Scientist: The target is a hemerythrin-like domain-containing protein from Paracoccaceae: MSTLSNTPLTELTVDYGTRPTMPAMPEATDVDRRTGRRLAAIHRMHLNDVGRIGIVLDQIEAGEASGKDLSEALTNAEFAQNVRQFGSLCGRECKVLNMHHDAEEYMLFPELATKGNDALRAVVARLVEEHKVVHELLVRLERAAMALMFEVDAQKFNAARAVFRQLETVVHSHFGYEETQLEEAIGVFKVGV

The starting nanobody, numbered sequentially rather than by an antibody scheme, is: DVQLVESGGGLVQPGGSLRLSCAASESYFKGYMVAWYRQGPGEQRELVAVISSRGITYYADSVKGRFTISRDNAKNMVYLLMSNLRPEDTAVYYCNRVNSGPWGQGTQVTVSS

Computed backbone of the complex, before any changes:
């Protein structure tokens, strides 16, 4: 069977239109919601790390647009160093994000599925499917970052940039979905994050 | 206080094969990209092969198709299988996490007829 590894990059995404939702839990208290927002705080740390990568990429792109094509810019030592840093940051963050999603699937999601209702189980199942898309994007990003470690060139940078931008879009959407749908349940069911 | 031990080097004829091993303290490689580097006489240390914690590999063009990097995460070991060796592969070989120090003593590979 064809797997995500054969899926074109632009099709490695999440399906907004079919996402199940968790109805409001009327028993949730303000304390419950504050407890559930601990997940969002963890996600903010990961998004801040991703944001730092984005800032380096923005600087590279601004230099590219103002200077010349990317091939000409890469002859500049400072520019090439920024491209190498982009690759290094991408590789580092892939490890951290994989560990975060593995922890969710090992600990957080099973407890929610056990304690929750059918609606919550449907949300959890969708989050696991979305993790598969994120994990494939992380594999591709790691490979592209490795290529930049051996040789900095325009084609390798463009490949890494494309994968990073897709990952960035998918992760933002995935975190937002997870945070909004699990907040009350985490608090009400007293599940650790 | 990291302990890195490279082994498996030796003298080999052109076309020969060697398998290098790399051991570190139990936690040093866990979760990290690990690489083999080499340094020839009077040369700078260069990256040869890299493997991620998930087993994704990448190679220098000069060794593609001849060298294979692998790892055993349970044993905290990384390996380099070198085939069809050439005189230009002669170097001291080192392992480490990518872009890290300190370095082990390395293991000498000498390809000579």
């Amino acid at each position: 069977m064809s797997t995500l590894s054969n899926t074109p990059l632009t099709e490695l995404t999440v399906d907004y239109g079919t996402r199940p939702t968790m109805p409001a839990m009327p028993e949730a208290t303000d304390v419950d919601r504050r407890t559930g927002r601990r997940l969002a705080a963890i996600h903010r740390m990961h998004l801040n790390d991703v944001g730092r990568i984005g800032i380096v990429l923005d600087q590279i792109e601004a230099g590219e647009a103002s200077g010349k094509d990317l091939s000409e810019a890469l002859t500049n030592a400072e520019f090439a160093q920024n491209v190498r840093q982009f690759g290094s940051l991408c590789g580092r963050e892939c490890k951290v994000l994989n560990m975060h999603h593995d922890a969710e699937e090992y600990m957080l999601f099973p407890e929610l599925a056990t304690k929750g209702n059918d609606a919550l189980r449907a949300v959890v199942a969708r989050l696991v499917e979305e993790h598969k898309v994120v994990h494939e994007l992380l594999v591709r990003l790691e490979r592209a970052a490795m290529a930049l470690m051996f040789e900095v060139d325009a084609q390798k940078f463009n490949a890494a940039r494309a994968v990073f931008r897709q990952l960035e879009t998918v992760v933002h959407s995935h975190f937002g979905y997870e945070e909004t749908q699990l907040e009350e349940a985490i608090g009400v069911f007293k599940v650790g994050v | 206080d990291v302990q890195l031990v490279e082994s498996g080097g030796g003298l080999v004829q052109p076309g020969g094969s060697l398998r290098l091993s790399c051991a570190a303290s139990e936690s040093y490689f866990k979760g990290y990209m690990v690489a083999w580097y080499r340094q020839g006489p009077g040369e700078q240390r260069e990256l040869v092969a890299v493997i991620s914690s998930r087993g994704i590999t990448y190679y220098a063009d000069s060794v593609k198709g001849r060298f294979t990097i692998s790892r055993d995460n349970a044993k905290n070991m990384v390996y380099l299988l070198m085939s069809n060796l050439r005189p230009e592969d002669t170097a001291v070989y080192y392992c480490n996490r990518v872009n890290s120090g300190p370095w082990g003593q390395g293991t000498q590979v000498t390809v000579s007829s």

Colleague: Every structure and outcome here comes from computational prediction, not measurement.

Scientist: What happens with nanobody edits G31L in CDR1 and V50T, S52N and Y59W in CDR2?

Colleague: The variant comes out far behind in the prediction. Originally, V50 rests against target F150 and S52 against target E142, while G31 and Y59 only graze the surface. The variant has no reliable pose, so no single edit can be blamed. The starting design remains our template, the best so far.

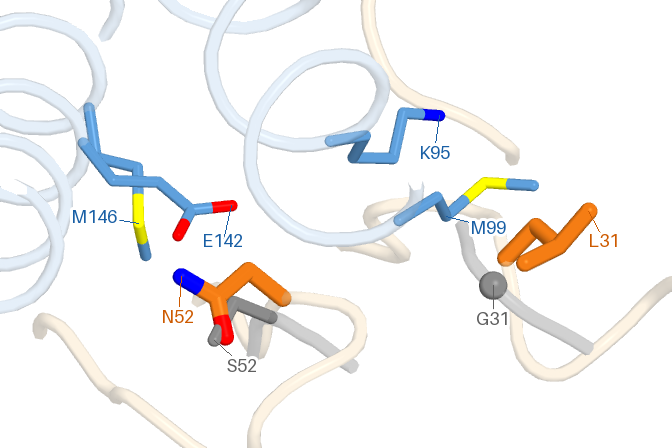
S52N and G31L near target K95 and E142, with old side chains gray, new ones orange and target residues blue. Here and below, any dashes link polar atoms that lie close in one sampled model; a bond that most other predictions lack is treated as absent in the text.

Scientist: And I56V alone, in CDR2?

Colleague: Predicted affinity is essentially unchanged. Valine, one carbon smaller, keeps isoleucine's contacts with target V139, R143 and M146 but loses E142. The template keeps isoleucine.

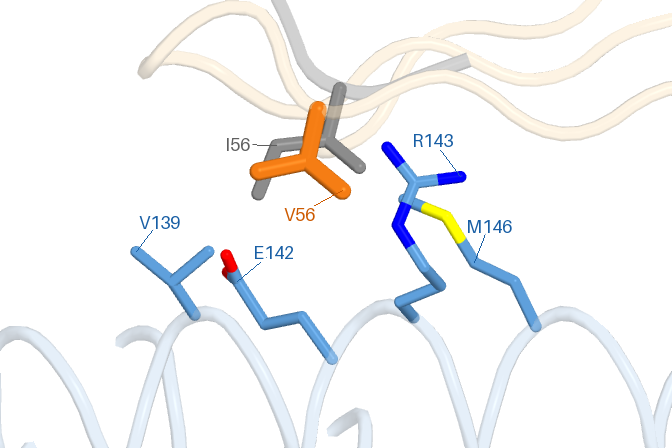
I56V beside target V139, E142, R143 and M146.

Scientist: How about V50F with I56R?

Colleague: That pair is expected to reduce affinity sharply and is dropped. Both original side chains lie against partly hydrophobic target surface, including F150 and M146. Extra bulk or a positive charge near target R143 may fit poorly, but the new pose is uncertain.

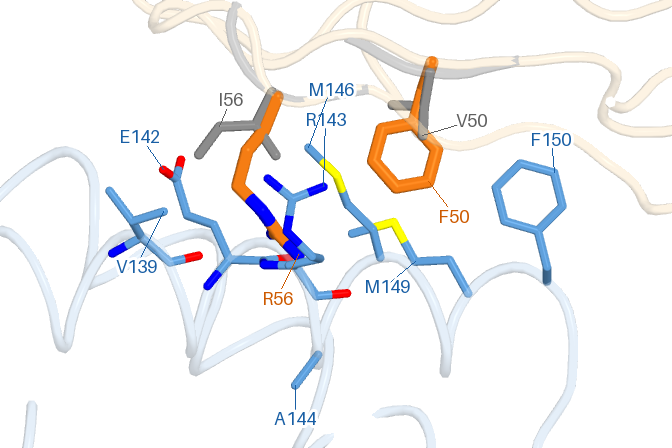
I56R and V50F laid onto the earlier pose, near target R143, M146 and F150.

Scientist: The next step combines G31W, I51W, R54N and I56W.

Colleague: It falls far behind the template in the prediction, with no dependable placement. Asparagine cannot reproduce R54's salt bridge to target E142, and three tryptophans might crowd the interface, though these effects cannot be separated.

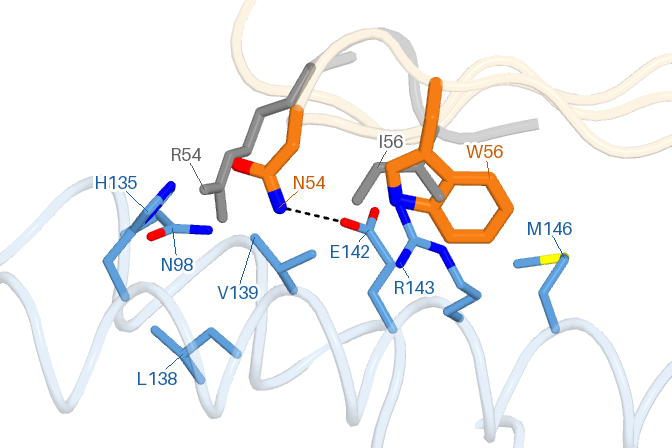
R54N and I56W with target N98, V139, E142 and R143.

Scientist: What does I51T do by itself?

Colleague: It is expected to reduce affinity, so isoleucine stays. This CDR2 residue only brushes target M146, and the variant's pose is unresolved, so contacts do not explain the loss. Isoleucine may support the loop from within.

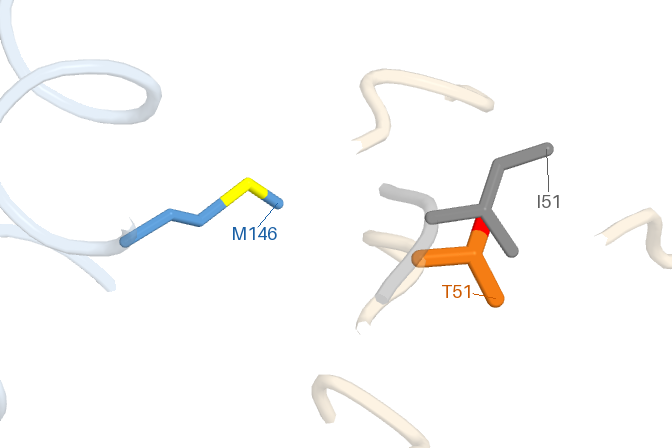
I51T next to target M146.

Scientist: And Y32E with M33N in CDR1?

Colleague: They come out far behind in the prediction and are discarded. Y32 hardly reaches target K95, but M33 nestles against target G91, E142, M146 and M149. A short polar asparagine plausibly fills that space badly, although no trustworthy pose confirms it and Y32E could contribute.

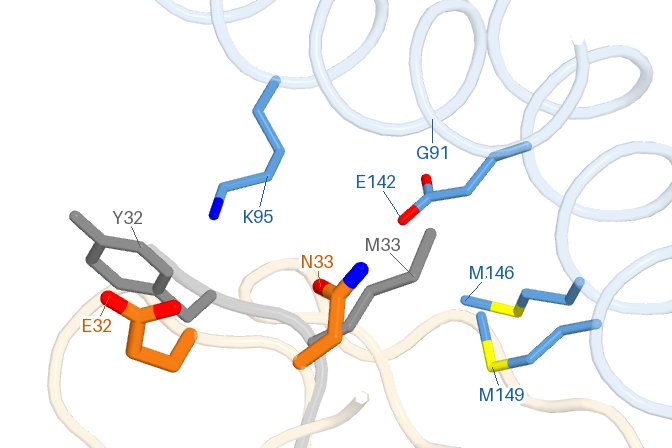
M33N and Y32E near target G91, K95, M146 and M149.

Scientist: What about Y32K with R54M?

Colleague: This pair is expected to enhance affinity and becomes the template. R54 has a hydrogen bond to target N98 besides its salt bridge; methionine trades both for packing against target C94, K95, N98 and E142. A flexible nonpolar chain may suit the carbon-rich parts of those residues. K32 makes no lasting contact, but neither edit is tested alone.

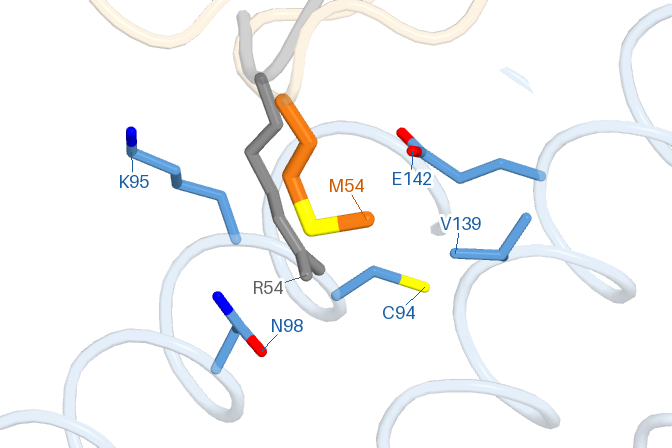
R54M near target C94, K95, N98 and E142, with the old binder laid onto the new pose.

Scientist: From there, M33I and S52G?

Colleague: The prediction puts them far behind, and neither is kept. Branched isoleucine retains target G91 and M149 but loses G87 and M146. Glycine removes the hydrogen bond that S52 now makes to target E142. Binder S53 picks up hydrogen bonds to that glutamate, apparently without compensating.

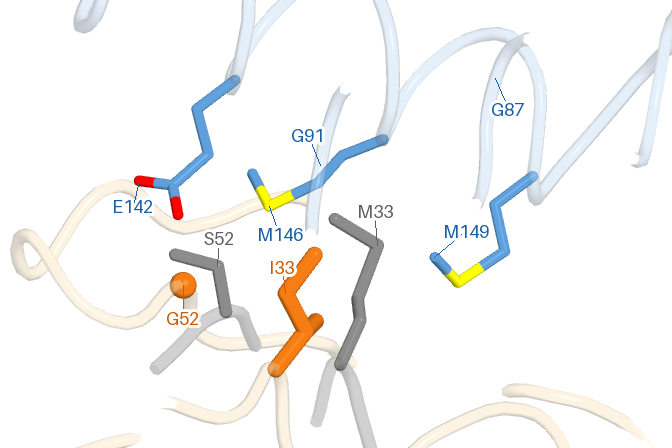
M33I and S52G with target G87, G91, E142, M146 and M149.

Scientist: What does I56V do on this template?

Colleague: It comes out far ahead in the prediction and is carried forward. Valine keeps target V139, R143 and M146 and adds E142, while binder M54 gains target V139. Since the same edit is neutral in the starting design, the smaller side chain may help the loop settle only once K32 and M54 are present.

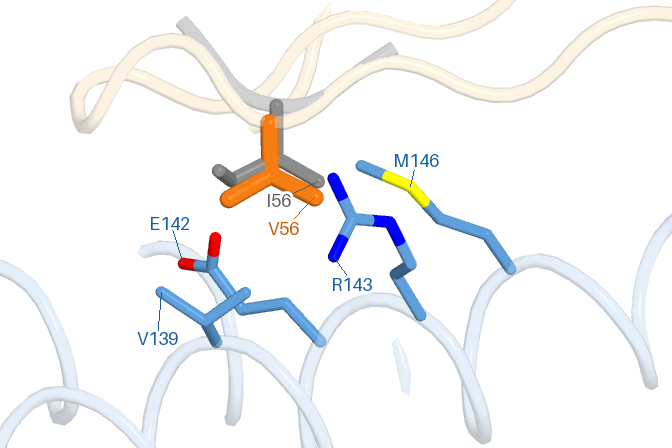
I56V among target V139, E142, R143 and M146.

Scientist: Next are F29L in CDR1, S53G and G55L in CDR2, and S100G in CDR3.

Colleague: Together they are expected to enhance affinity, and all four join the template. Where S53 leans on target K95, glycine forms a backbone hydrogen bond to it, perhaps through greater backbone freedom. The other three have no persistent contact before or after. Binder V50 also gains target M149, and binder K32 no longer sits near the like-charged target R92. The credit belongs to the group.

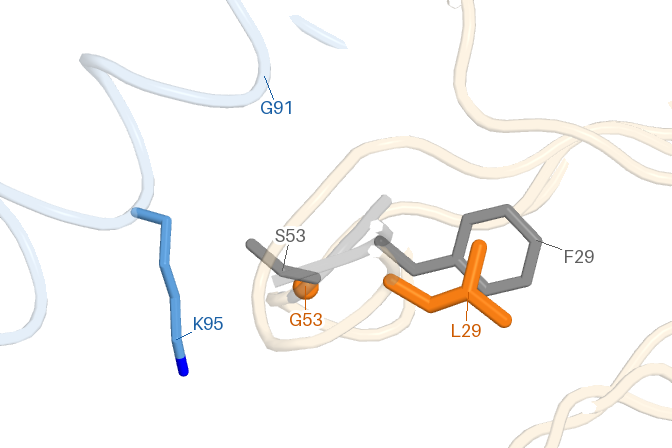
S53G and F29L, shown with target G91 and K95.

Scientist: How does Y59I in CDR2 fare?

Colleague: It comes out about level in the prediction, and tyrosine stays. Either side chain merely skims target F150, so there seems little to gain or lose.

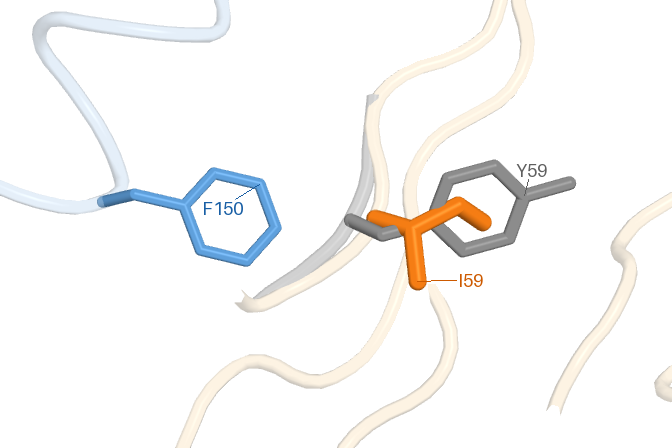
Y59I near target F150.

Scientist: And S52G with V98A in CDR3?

Colleague: This step comes out behind the template in the prediction. S52's hydrogen bond to target E142 disappears, and the shorter alanine keeps target M149 but loses S88. Binder G53 and M54 form backbone hydrogen bonds to target E142 while giving up K95, which suggests an unhelpful loop shift.

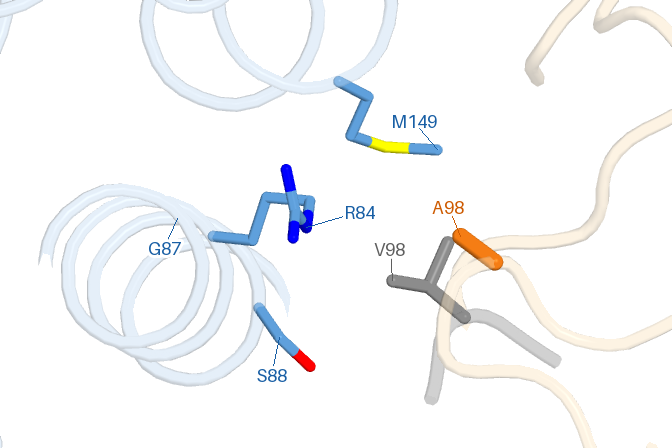
V98A with target R84, G87, S88 and M149.

Scientist: What about V56L?

Colleague: Leucine is expected to reduce affinity greatly, so valine stays. It touches the same target residues, and binder N99 loses target R84, which hardly explains so large a drop. Since isoleucine never beats valine either, compactness may matter here.

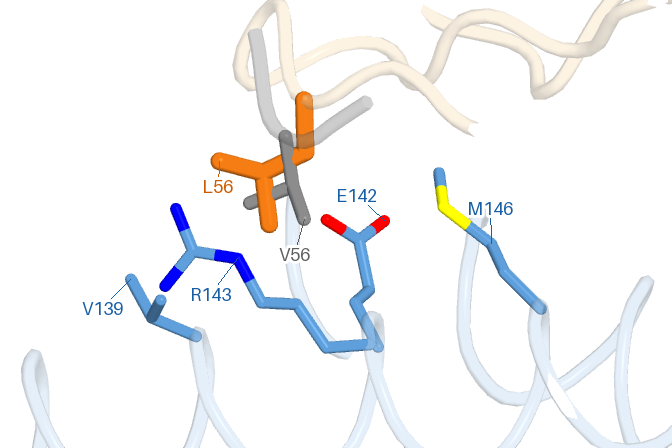
V56L against target V139, E142, R143 and M146.

Scientist: Then M54E and T57F in CDR2, with V98N and N99Q in CDR3?

Colleague: They land far behind in the prediction and are set aside. The template's M54 now spans target C94, K95, N98, L138, V139 and E142. Glutamate there might repel E142, and V98N puts a polar group where valine meets target M149. Without a credible pose, both remain guesses.

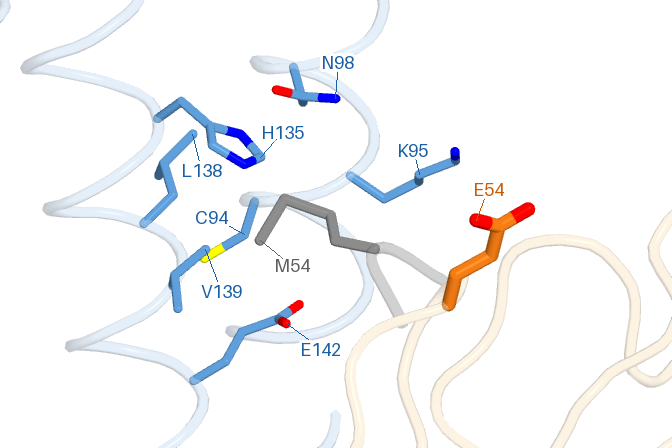
M54E laid onto the earlier pose, near target K95, N98, L138 and E142.

Scientist: And N99D alone?

Colleague: Expected affinity holds about steady, and the template is unchanged. Aspartate swaps asparagine's contact with target R84 for packing and a hydrogen bond with target S88. Meanwhile, binder M33 loses target G91 and binder V50 loses target M149, possibly cancelling any gain.

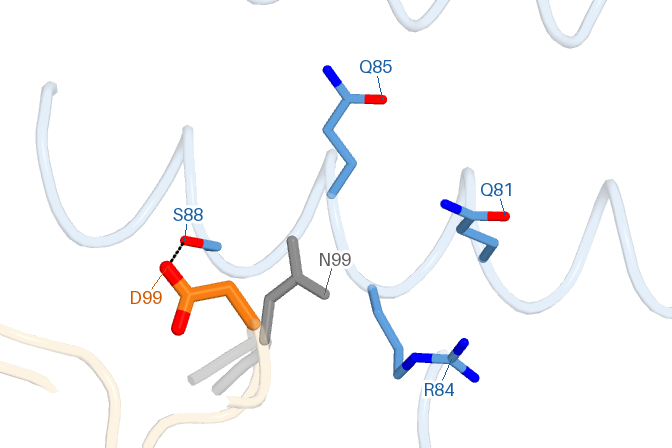
N99D beside target Q81, R84, Q85 and S88.

Scientist: What of M33V, S52H, M54S and N99E?

Colleague: They are expected to reduce affinity substantially and are not adopted. Both broadly contacting methionines shrink, and bulky histidine replaces the serine bonded to target E142. Lost packing is a plausible cause, but the variant cannot be placed with confidence.

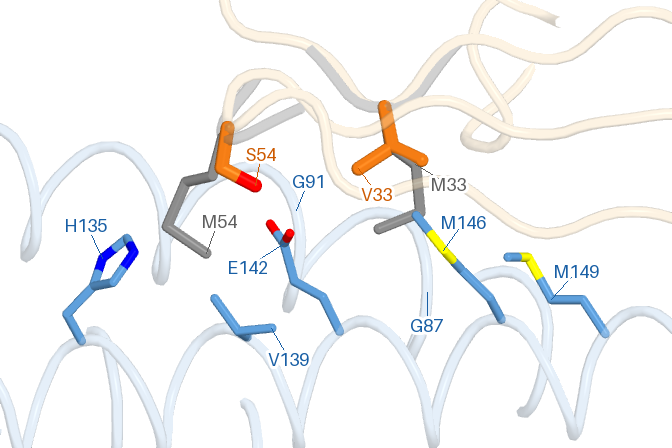
M54S and M33V laid onto the earlier pose, near target G91, V139, E142 and M146.

Scientist: Which design is best overall?

Colleague: The template carrying F29L, Y32K, S53G, R54M, G55L, I56V and S100G comes out far ahead of the start in the prediction, with a confidently modelled interface. Its sequence is: DVQLVESGGGLVQPGGSLRLSCAASESYLKGKMVAWYRQGPGEQRELVAVISGMLVTYYADSVKGRFTISRDNAKNMVYLLMSNLRPEDTAVYYCNRVNGGPWGQGTQVTVSS

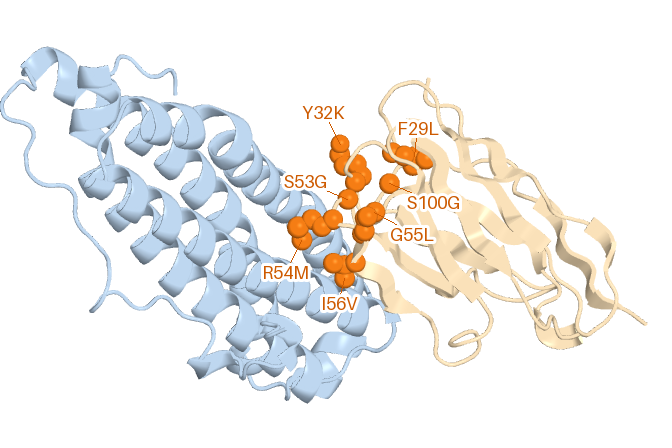
The whole final complex, with the target pale blue, the binder pale orange and side chains that differ from the start as orange spheres.

Scientist: So what does this target want from a binder?

Colleague: The predictions favor nonpolar cover for its helical surface. Binder M33, V50, Y58 and V98, with framework L47 and A60, surround target M146, M149 and F150, although L47, Y58 and A60 are never varied. The leading designs pair a long, uncharged methionine at 54, reaching from target C94 to E142, with a compact valine at 56. They also keep a small hydrogen-bonding serine at 52 for target E142, and in the best one G53 bonds through its backbone to target K95.

The predictions disfavor leucine at 56 and threonine at 51. Combinations that replace M33 or S52, put glutamate or a short polar residue at 54, or add bulk at 56 also fall behind, though individual blame is uncertain. Positions 59 and 99 each tolerate an edit without benefit.